# Fitting a helical minibinder to LrpA1

This site on the HTH-type transcriptional regulator LrpA1 posed a problem of mixed chemistry. A partly greasy helix surface lay among charged side chains and polar loops, so a binder had to cover the nonpolar part without stranding the polar groups around it.

Target sequence: MSTESTEERILAALEEDAQASYAAIAERADVSKPTVRKYIDQLESDGVIVGYSADVDPKKLSGQSIAMVGIDVASEQYVEATRTLQELDSVQALYSSSGDHMLMAEVRAADGDALGDVISDEVLAIDGVTAAHPSFLQERLK

Starting binder, 79 residues: MVMQVKALLDEAQELMKQVTDPDDKREVNTYYRVFKNLFRDFKRLIKRDPALGMMKMKQLKGMVESLIKLIKELIAAQN

A model of the two together, with the target as the first chain:
């Protein structure tokens, strides 16, 4: 008895090789090529697939640096602060989370000094943001 | 505290029915779903670690209050 849906099998194939042809995905997911096309179109339309990007090694990336930032917010200002954070161009991704911080952001800028400036001048300047805890990504190890 | 957060979530759900703009509906519904999931998770946490679970539930209370504030502002802007 299978515990994986067609959707799950297609997403797994993409996770393994996002550049795989629809034919290769169909073979791996054990479905027809038209079925793969239909599912991928729907997943993109529904926002399950938000986009495609290269996995990069920050050490080798010229002209750009990356930090993952845990953001603390006064709870009664959470929605307002989140809406403001979503508008920052330097914030590449923003997640609600349940761990030590209720918000996690991927911040990109030209270099480490620029990352620091974004955090101090843009993130911490938001009304309701009480702290920012950056982890500057150095080297991709896997 | 659990009953207070549940009542606020119920209030948010009722108020959301009055939001007419499709983009605003989608936005507030997204926050509502996130907070509902956190409520479920923090109820379970209270069973295993009552002090931490109650602290997280109190934080969630404020977060739901911030959502209700947004919903009320959106409704007021419609009228």
């Amino acid at each position: 008895m299978s515990t994986e849906s067609t959707e799950e099998r297609i997403l797994a194939a993409l996770e393994e090789d996002a550049q795989a042809s629809y034919a290769a995905i169909a073979e791996r997911a054990d479905v027809s090529k038209p079925t793969v096309r239909k599912y991928i179109d729907q997943l993109e339309s529904d926002g399950v697939i938000v986009g495609y990007s290269a996995d990069v090694d920050p050490k080798k990336l010229s002209g750009q640096s990356i930090a993952m930032v845990g953001i603390d917010v006064a709870s009664e200002q959470y929605v307002e602060a989140t809406r403001t954070l979503q508008e920052l161009d330097s914030v590449q991704a923003l997640y609600s989370s349940s761990g030590d911080h209720m918000l996690m952001a991927e911040v990109r800028a030209a270099d480490g000094d620029a990352l620091g400036d974004v955090i101090s001048d843009e993130v911490l300047a938001i009304d309701g943001v009480t702290a920012a805890h950056p982890s500057f990504l150095q080297e991709r190890l896997k | 505290m659990v009953m207070q957060v549940k009542a606020l979530l119920d209030e948010a759900q009722e108020l959301m029915k009055q939001v007419t703009d499709p983009d605003d509906k989608r936005e507030v519904n997204t926050y509502y779903r996130v907070f509902k999931n956190l409520f479920r998770d923090f109820k379970r946490l209270i069973k295993r670690d009552p002090a931490l679970g109650m602290m997280k539930m109190k934080q969630l209370k404020g977060m739901v209050e911030s959502l209700i504030k947004l919903i009320k502002e959106l409704i007021a802007a419609q009228n």

All complexes here were modelled, and every binding outcome is a prediction from those models, not a measurement. The binder met the target through its second and third helices. Each mutant was built on the running best, initially the starting design, and compared with it.

## Along the target helix, from Tyr78 to Arg83

The first mutation was serine 66 to methionine. On binder helix 3, Ser66 had rested against target Glu76 and Val79 and hydrogen-bonded to the Val79 backbone. This mutant was predicted to bind more weakly than the running best. Met66 touched only Glu76, and although helix 2 gained contacts with target Ser96 and Ser98, others were lost. The likely cost was giving an exposed stretch of backbone a nonpolar neighbour.

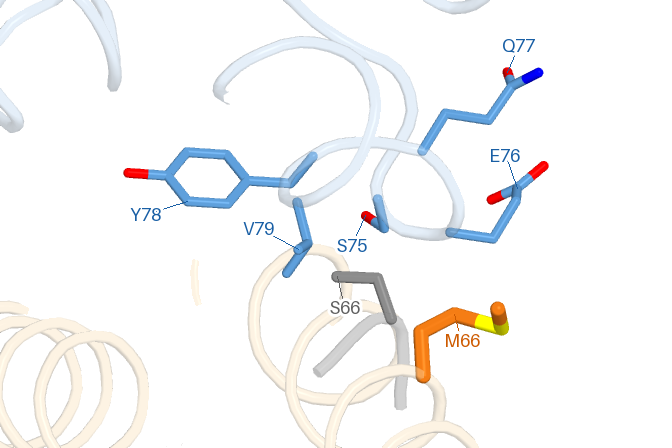
Serine 66 to methionine beside target Ser75 through Val79, with the old side chain gray, the new one orange and target residues blue. Throughout, dashed lines are the polar contacts of just the one model drawn; the discussion ignores those that don't recur across predictions.

Next came glutamate 27 to aspartate with phenylalanine 35 to leucine, both on helix 2. Glu27 had formed a salt bridge with target Arg83, while Phe35 lay against target Tyr78 and Val79. The takeaway was that predicted binding deteriorated. Asp27 kept the charge but apparently lacked the reach, and Leu35 retained only Tyr78. Binder Tyr31 also changed partners, so the blame could not be divided.

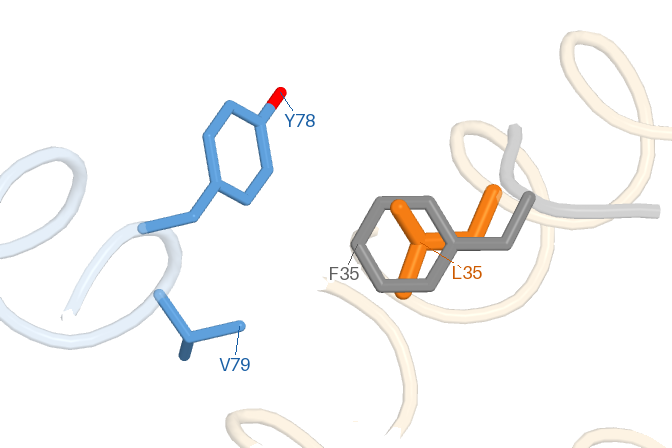
Phenylalanine 35 to leucine, with target Tyr78 and Val79.

Glutamate 27 to glutamine changed just the partner of target Arg83. Taken alone, this variant was expected to bind less tightly than the running best. Gln27 only grazed the arginine. Because glutamine is about as long as glutamate, the missing negative charge was the likely cause.

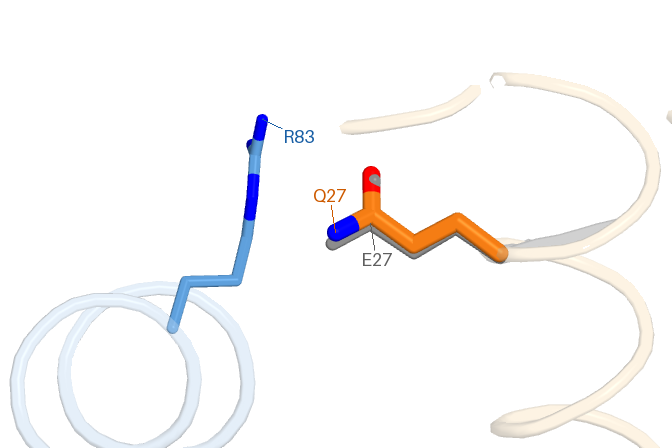
Glutamate 27 to glutamine, with target Arg83.

Tyrosine 31 to phenylalanine was paired with leucine 70 to phenylalanine. Tyr31 had covered target Tyr78, Val79 and Thr82, and Leu70, on helix 3, had met Val79 and Arg83. This binder was predicted to bind more strongly and became the running best. Both rings kept the old partners, and Phe31 added Arg83. Aromatic faces suit valine and the long arginine side chain, and removing a hydroxyl may have made burial cheaper, but neither mutation was tested alone.

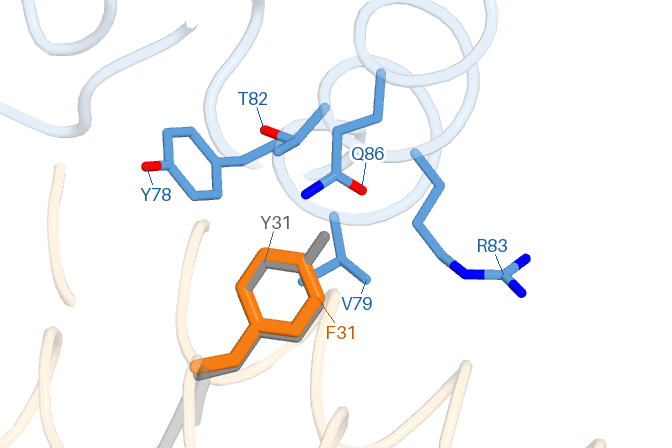
Tyrosine 31 to phenylalanine, with target Tyr78, Val79, Thr82, Arg83 and Gln86.

## The Ser96 strand and the loops near the helix

One mutant combined valine 34 to glutamate, leucine 52 to lysine and glutamine 59 to arginine. Val34 on helix 2 had touched target Ser96. On helix 3, Leu52 had no lasting partner and Gln59 leaned on target Met102. Predicted binding held steady, so the mutations were not kept. Glu34 hydrogen-bonded to target Tyr78 and Ser96, Lys52 formed a salt bridge with target Asp100, and Arg59 stayed against Met102. The new polar pairs may only have repaid the cost of shedding water.

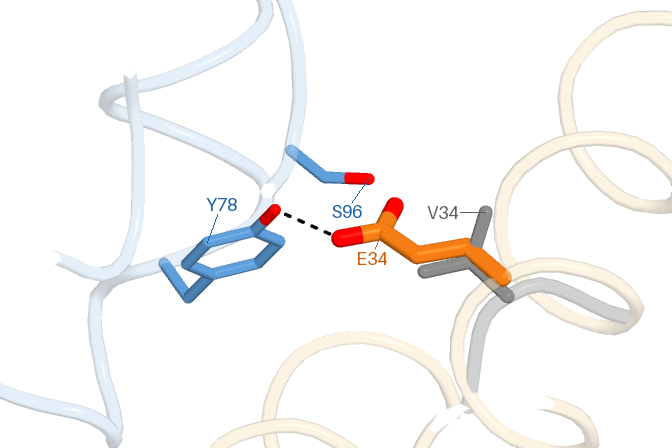
Valine 34 to glutamate, with target Tyr78 and Ser96.

Serine 66 to asparagine replaced the hydroxyl bonded to the backbone of target Val79. By itself, this variant was expected to bind about as tightly as the running best, and it was set aside. Asn66 hydrogen-bonded to the backbone of target Glu76, Tyr78 and Val79, and binder Gln59 gained a backbone bond to target Ser75. However, binder Met63 lost its own bond to Ser75 and Phe35 left Val79, which may have cancelled the gains.

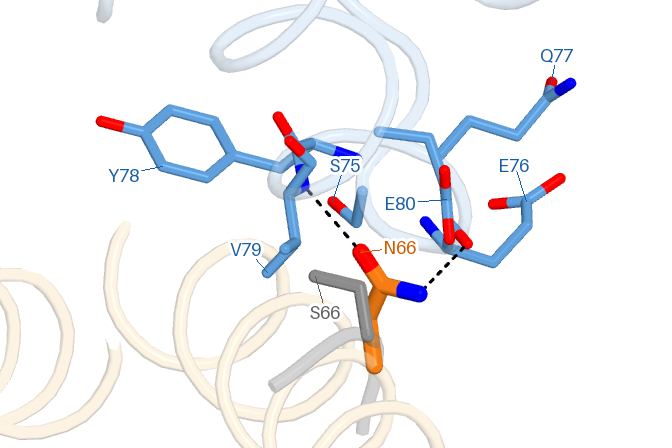
Serine 66 to asparagine, with target Ser75 through Glu80.

## Around Arg83, Gly99 and Tyr78

Glutamate 27 to alanine and phenylalanine 70 to serine altered both the salt bridge to target Arg83 and a ring lying against Arg83 and Val79. This binder was predicted to bind more weakly than the running best. Ala27 scarcely reached the arginine, while Ser70 hydrogen-bonded to it but left Val79. That bond was presumably a poor exchange for the lost charge and nonpolar surface.

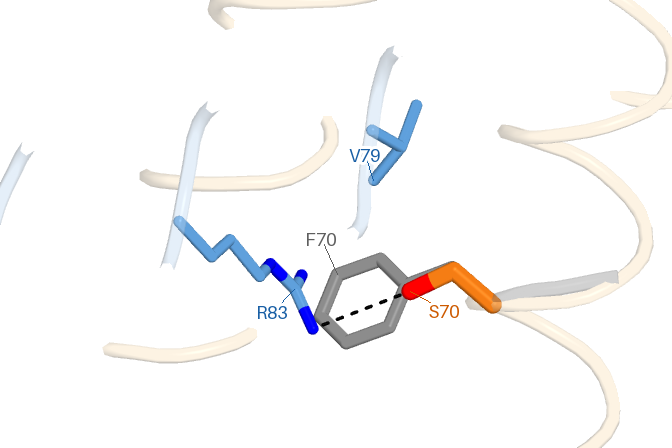
Phenylalanine 70 to serine, with target Val79 and Arg83.

Helix 3 then received lysine 56 to glutamine, methionine 63 to lysine and serine 66 to tyrosine. Lys56 had bonded to the backbone of target Gly99, Met63 had nestled against target Ser75, Tyr78 and Met102, and Ser66 had bonded to the Val79 backbone. Here predicted binding deteriorated sharply. The model could not place the binder reliably, so no new contacts could be read. A charge in methionine's largely nonpolar niche and a bulky ring at 66 were both plausible culprits.

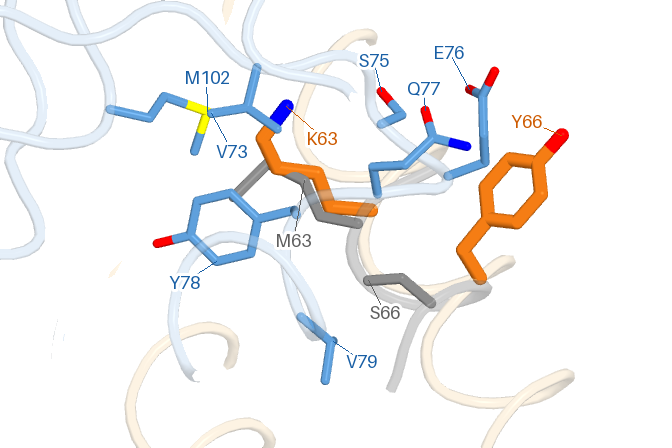
Methionine 63 to lysine and serine 66 to tyrosine, with target Val73, Ser75 through Val79 and Met102.

Lysine 56 to threonine came with lysine 69 to tyrosine, also on helix 3. Lys56 had reached the target Gly99 backbone, whereas Lys69 only brushed target Glu80. The variant was expected to bind less tightly than the running best. Neither replacement found a lasting partner, and binder Leu38 lost target Ser98. Threonine was probably too short to reach the loop, though removing positive charge near acidic target residues may also have mattered.

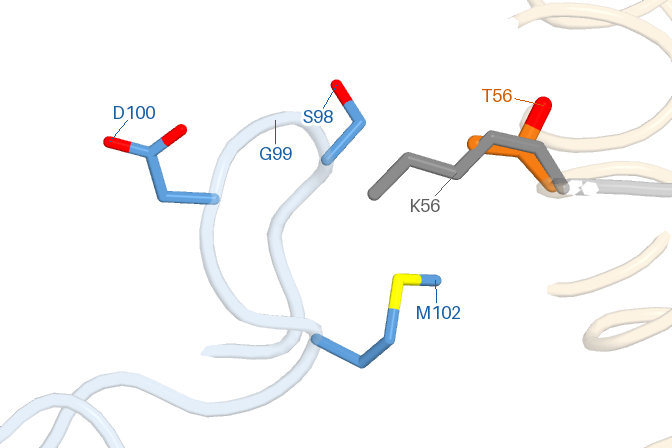
Lysine 56 to threonine, with target Ser98, Gly99, Asp100 and Met102.

On helix 2, phenylalanine 35 to tyrosine was combined with phenylalanine 42 to tryptophan. Phe35 had sat against target Tyr78 and Val79, and Phe42 had only skimmed target Ser98. This binder was predicted to bind far more weakly than the running best. No trustworthy arrangement of the complex emerged. A buried hydroxyl or an oversized ring might have disturbed the fit, but there were no contacts to decide between them.

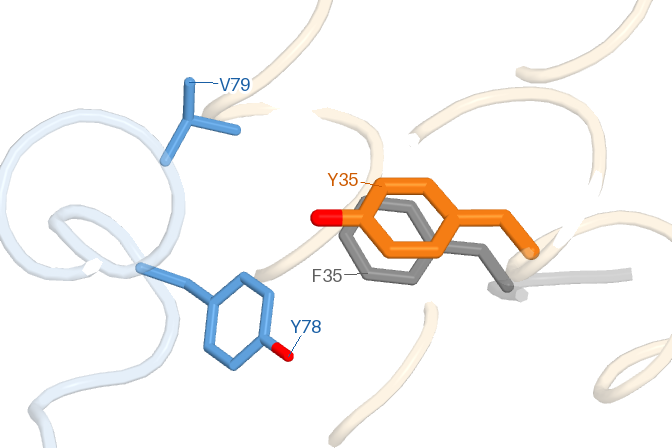
Phenylalanine 35 to tyrosine, with target Tyr78 and Val79.

## Val79 and its polar surroundings

The next mutant carried glutamate 11 to glutamine, valine 34 to serine and serine 66 to asparagine. Glu11, on helix 1, had no regular target contact, Val34 touched target Ser96, and Ser66 bonded to the target Val79 backbone. Predicted binding improved, and all three mutations entered the running best.

Gln11 remained out of contact, Ser34 hydrogen-bonded to Ser96, and binder Asp41 gained a bond to target Ser98. Asn66 repeated its earlier backbone bonds and trade-offs, adding a bond to target Glu80. Since Asn66 alone had made no clear difference, the gain probably needed another mutation. Ser34 was the natural candidate, though it was never isolated.

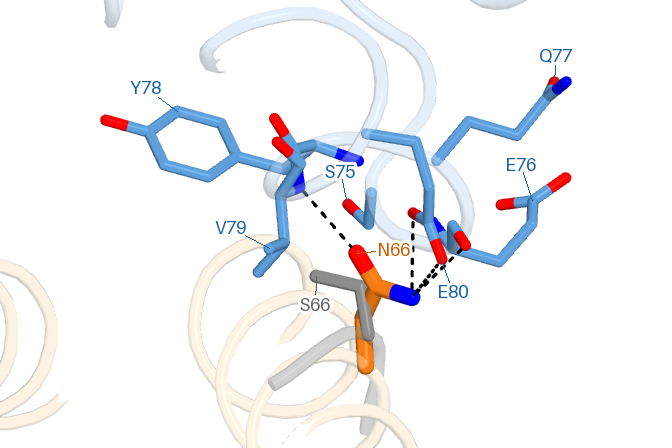
Serine 66 to asparagine in the triple mutant, with target Ser75 through Glu80.

Leucine 67 to phenylalanine changed a helix 3 residue resting on target Val79. On its own, this mutation was expected to tighten binding, and the mutant became the running best. Phe67 had the same partner, so no new contact explained the gain. The larger ring may have filled the space around the valine more completely.

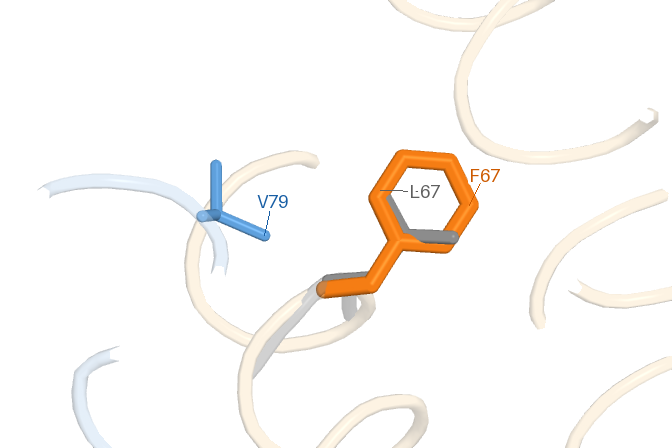
Leucine 67 to phenylalanine, with target Val79.

Serine 34 to valine, asparagine 66 to serine and phenylalanine 67 to leucine restored three starting residues. These positions had been engaging target Ser96, the backbone around Tyr78, and Val79, respectively. This binder was predicted to bind more weakly than the running best. Val34 hardly met Ser96, Ser66 bonded only to the Val79 backbone, and Leu67 still touched Val79. Some original contacts returned, but binder Asp41 lost target Ser98 and binder Lys56 lost the target Asp100 backbone. Thinner hydrogen bonding and the smaller side chain at 67 probably shared the cost.

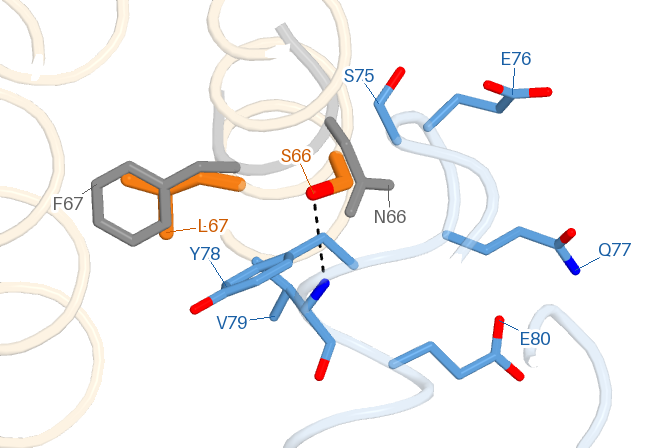
Asparagine 66 to serine and phenylalanine 67 to leucine, with target Ser75 through Glu80.

Another reversal combined asparagine 66 to serine, phenylalanine 67 to leucine and phenylalanine 70 to leucine. All three old residues had touched target Val79, with Phe70 also on Arg83. The takeaway was a steep fall in predicted binding. Ser66 again bonded only to the Val79 backbone, Leu67 barely reached that valine, and Leu70 kept both partners. A new salt bridge from binder Lys69 to target Glu80 did not compensate. The larger drop hinted that Phe70 mattered, although this mutant also differed from the previous one at 34.

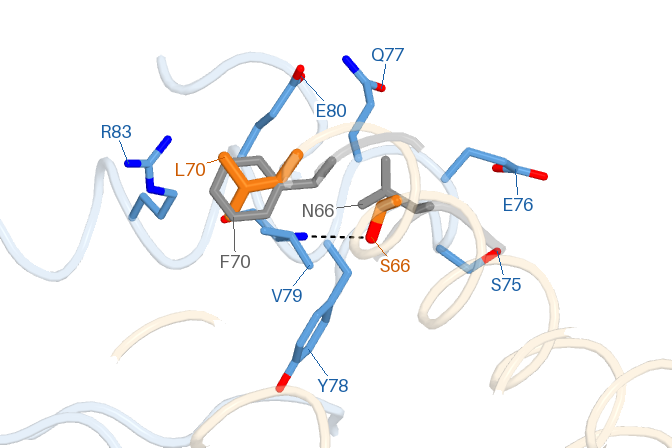
Asparagine 66 to serine and phenylalanine 70 to leucine, with target Ser75 through Glu80 and Arg83.

## The edges of the site and binder helix 1

Glutamate 27 to tyrosine, leucine 38 to serine and phenylalanine 70 to tyrosine were tried together. Glu27 had paired with target Arg83, Leu38 on helix 2 had touched target Ser98, and Phe70 had covered Val79 and Arg83. The variant was expected to bind much less tightly than the running best. Tyr27 lay against Arg83 and hydrogen-bonded to target Gln86, but offered no charge. Ser38 made only glancing contact, Tyr70 kept the old partners, and binder Phe31 lost Arg83. The missing salt bridge and reduced packing were likely contributors.

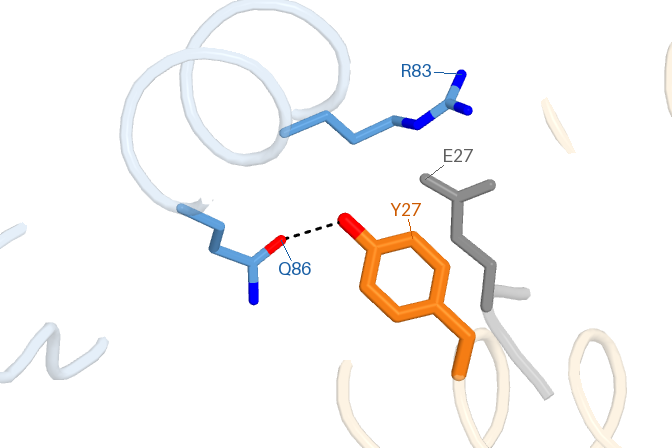
Glutamate 27 to tyrosine, with target Arg83 and Gln86.

Serine 34 to lysine and leucine 38 to glutamine replaced the hydrogen bond to target Ser96 and a nonpolar contact with target Ser98. This binder was predicted to bind far more weakly than the running best. Lys34 pressed against target Tyr78 and Ser96 with no hydrogen bond, and Gln38 bonded to the target Ser97 backbone. Binder Asp41 lost Ser98, and binder Phe42 lost target Met102. An unpaired charge at 34 or the loss of leucine's packing may have unsettled this end of helix 2.

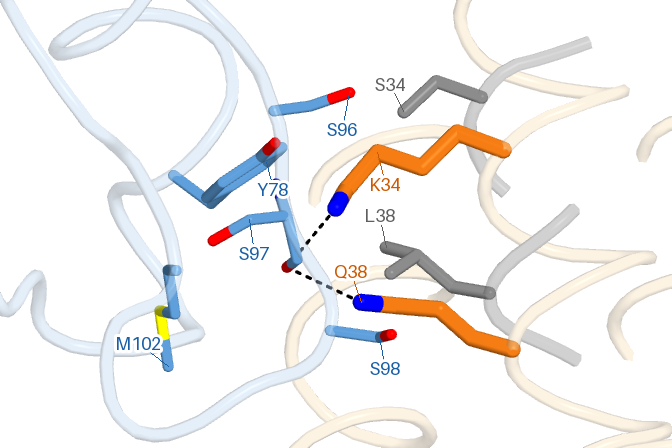
Serine 34 to lysine and leucine 38 to glutamine, with target Tyr78, Ser96, Ser97, Ser98 and Met102.

Aspartate 10 to asparagine changed a helix 1 residue with no persistent target contact. Predicted binding held steady, and the running best was retained. Asn10 made no lasting contact either, which probably explains the indifference.

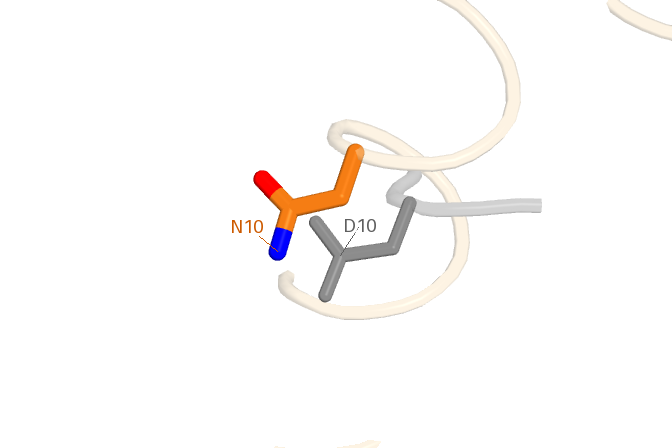
Aspartate 10 to asparagine, with no target residue close enough to draw.

## The whole interface

The overall best was the mutant that introduced Phe67, which also carried Gln11, Phe31, Ser34, Asn66 and Phe70. It was predicted to bind far more strongly than the start, with a confidently modelled interface.

Final binder sequence: MVMQVKALLDQAQELMKQVTDPDDKREVNTFYRSFKNLFRDFKRLIKRDPALGMMKMKQLKGMVENFIKFIKELIAAQN

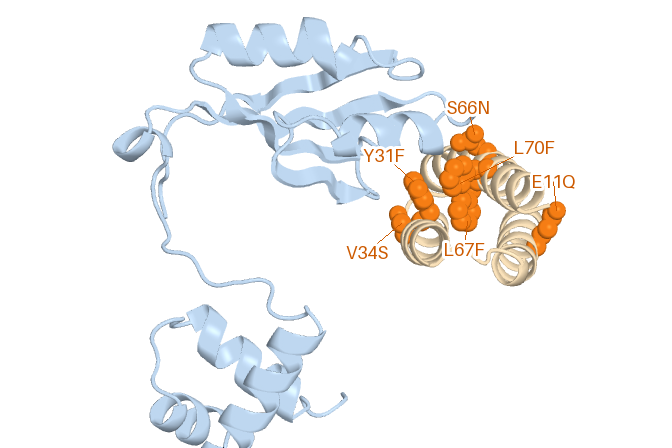
The final complex, with the target pale blue, the binder pale orange and side chains that differ from the start shown as orange spheres.

The predictions favored nonpolar cover over target Tyr78, Val79 and Arg83, supplied by binder phenylalanines at 31, 35, 67 and 70, with Met63 against target Tyr78 and Met102. Of these, only Phe67 was tested alone. Target Arg83 also called for a long, negatively charged partner, glutamate at binder position 27.

Around that centre, the models favored compact polar residues: asparagine or serine at binder 66 for the exposed target backbone, and serine at 34 for target Ser96. Binder Leu38, Asp41, Phe42 and Lys56 held the target loop from Ser98 to Met102.

The predictions argued against removing the charge at 27 or putting methionine at 66. On the weaker evidence of combined mutations, they also discouraged shortening 27 or 56, enlarging 35 or 42, shrinking 70, making 38 polar, and placing lysine at 34 or 63. Extra hydrogen bonds and salt bridges did not reliably improve predicted binding, especially when they displaced existing packing.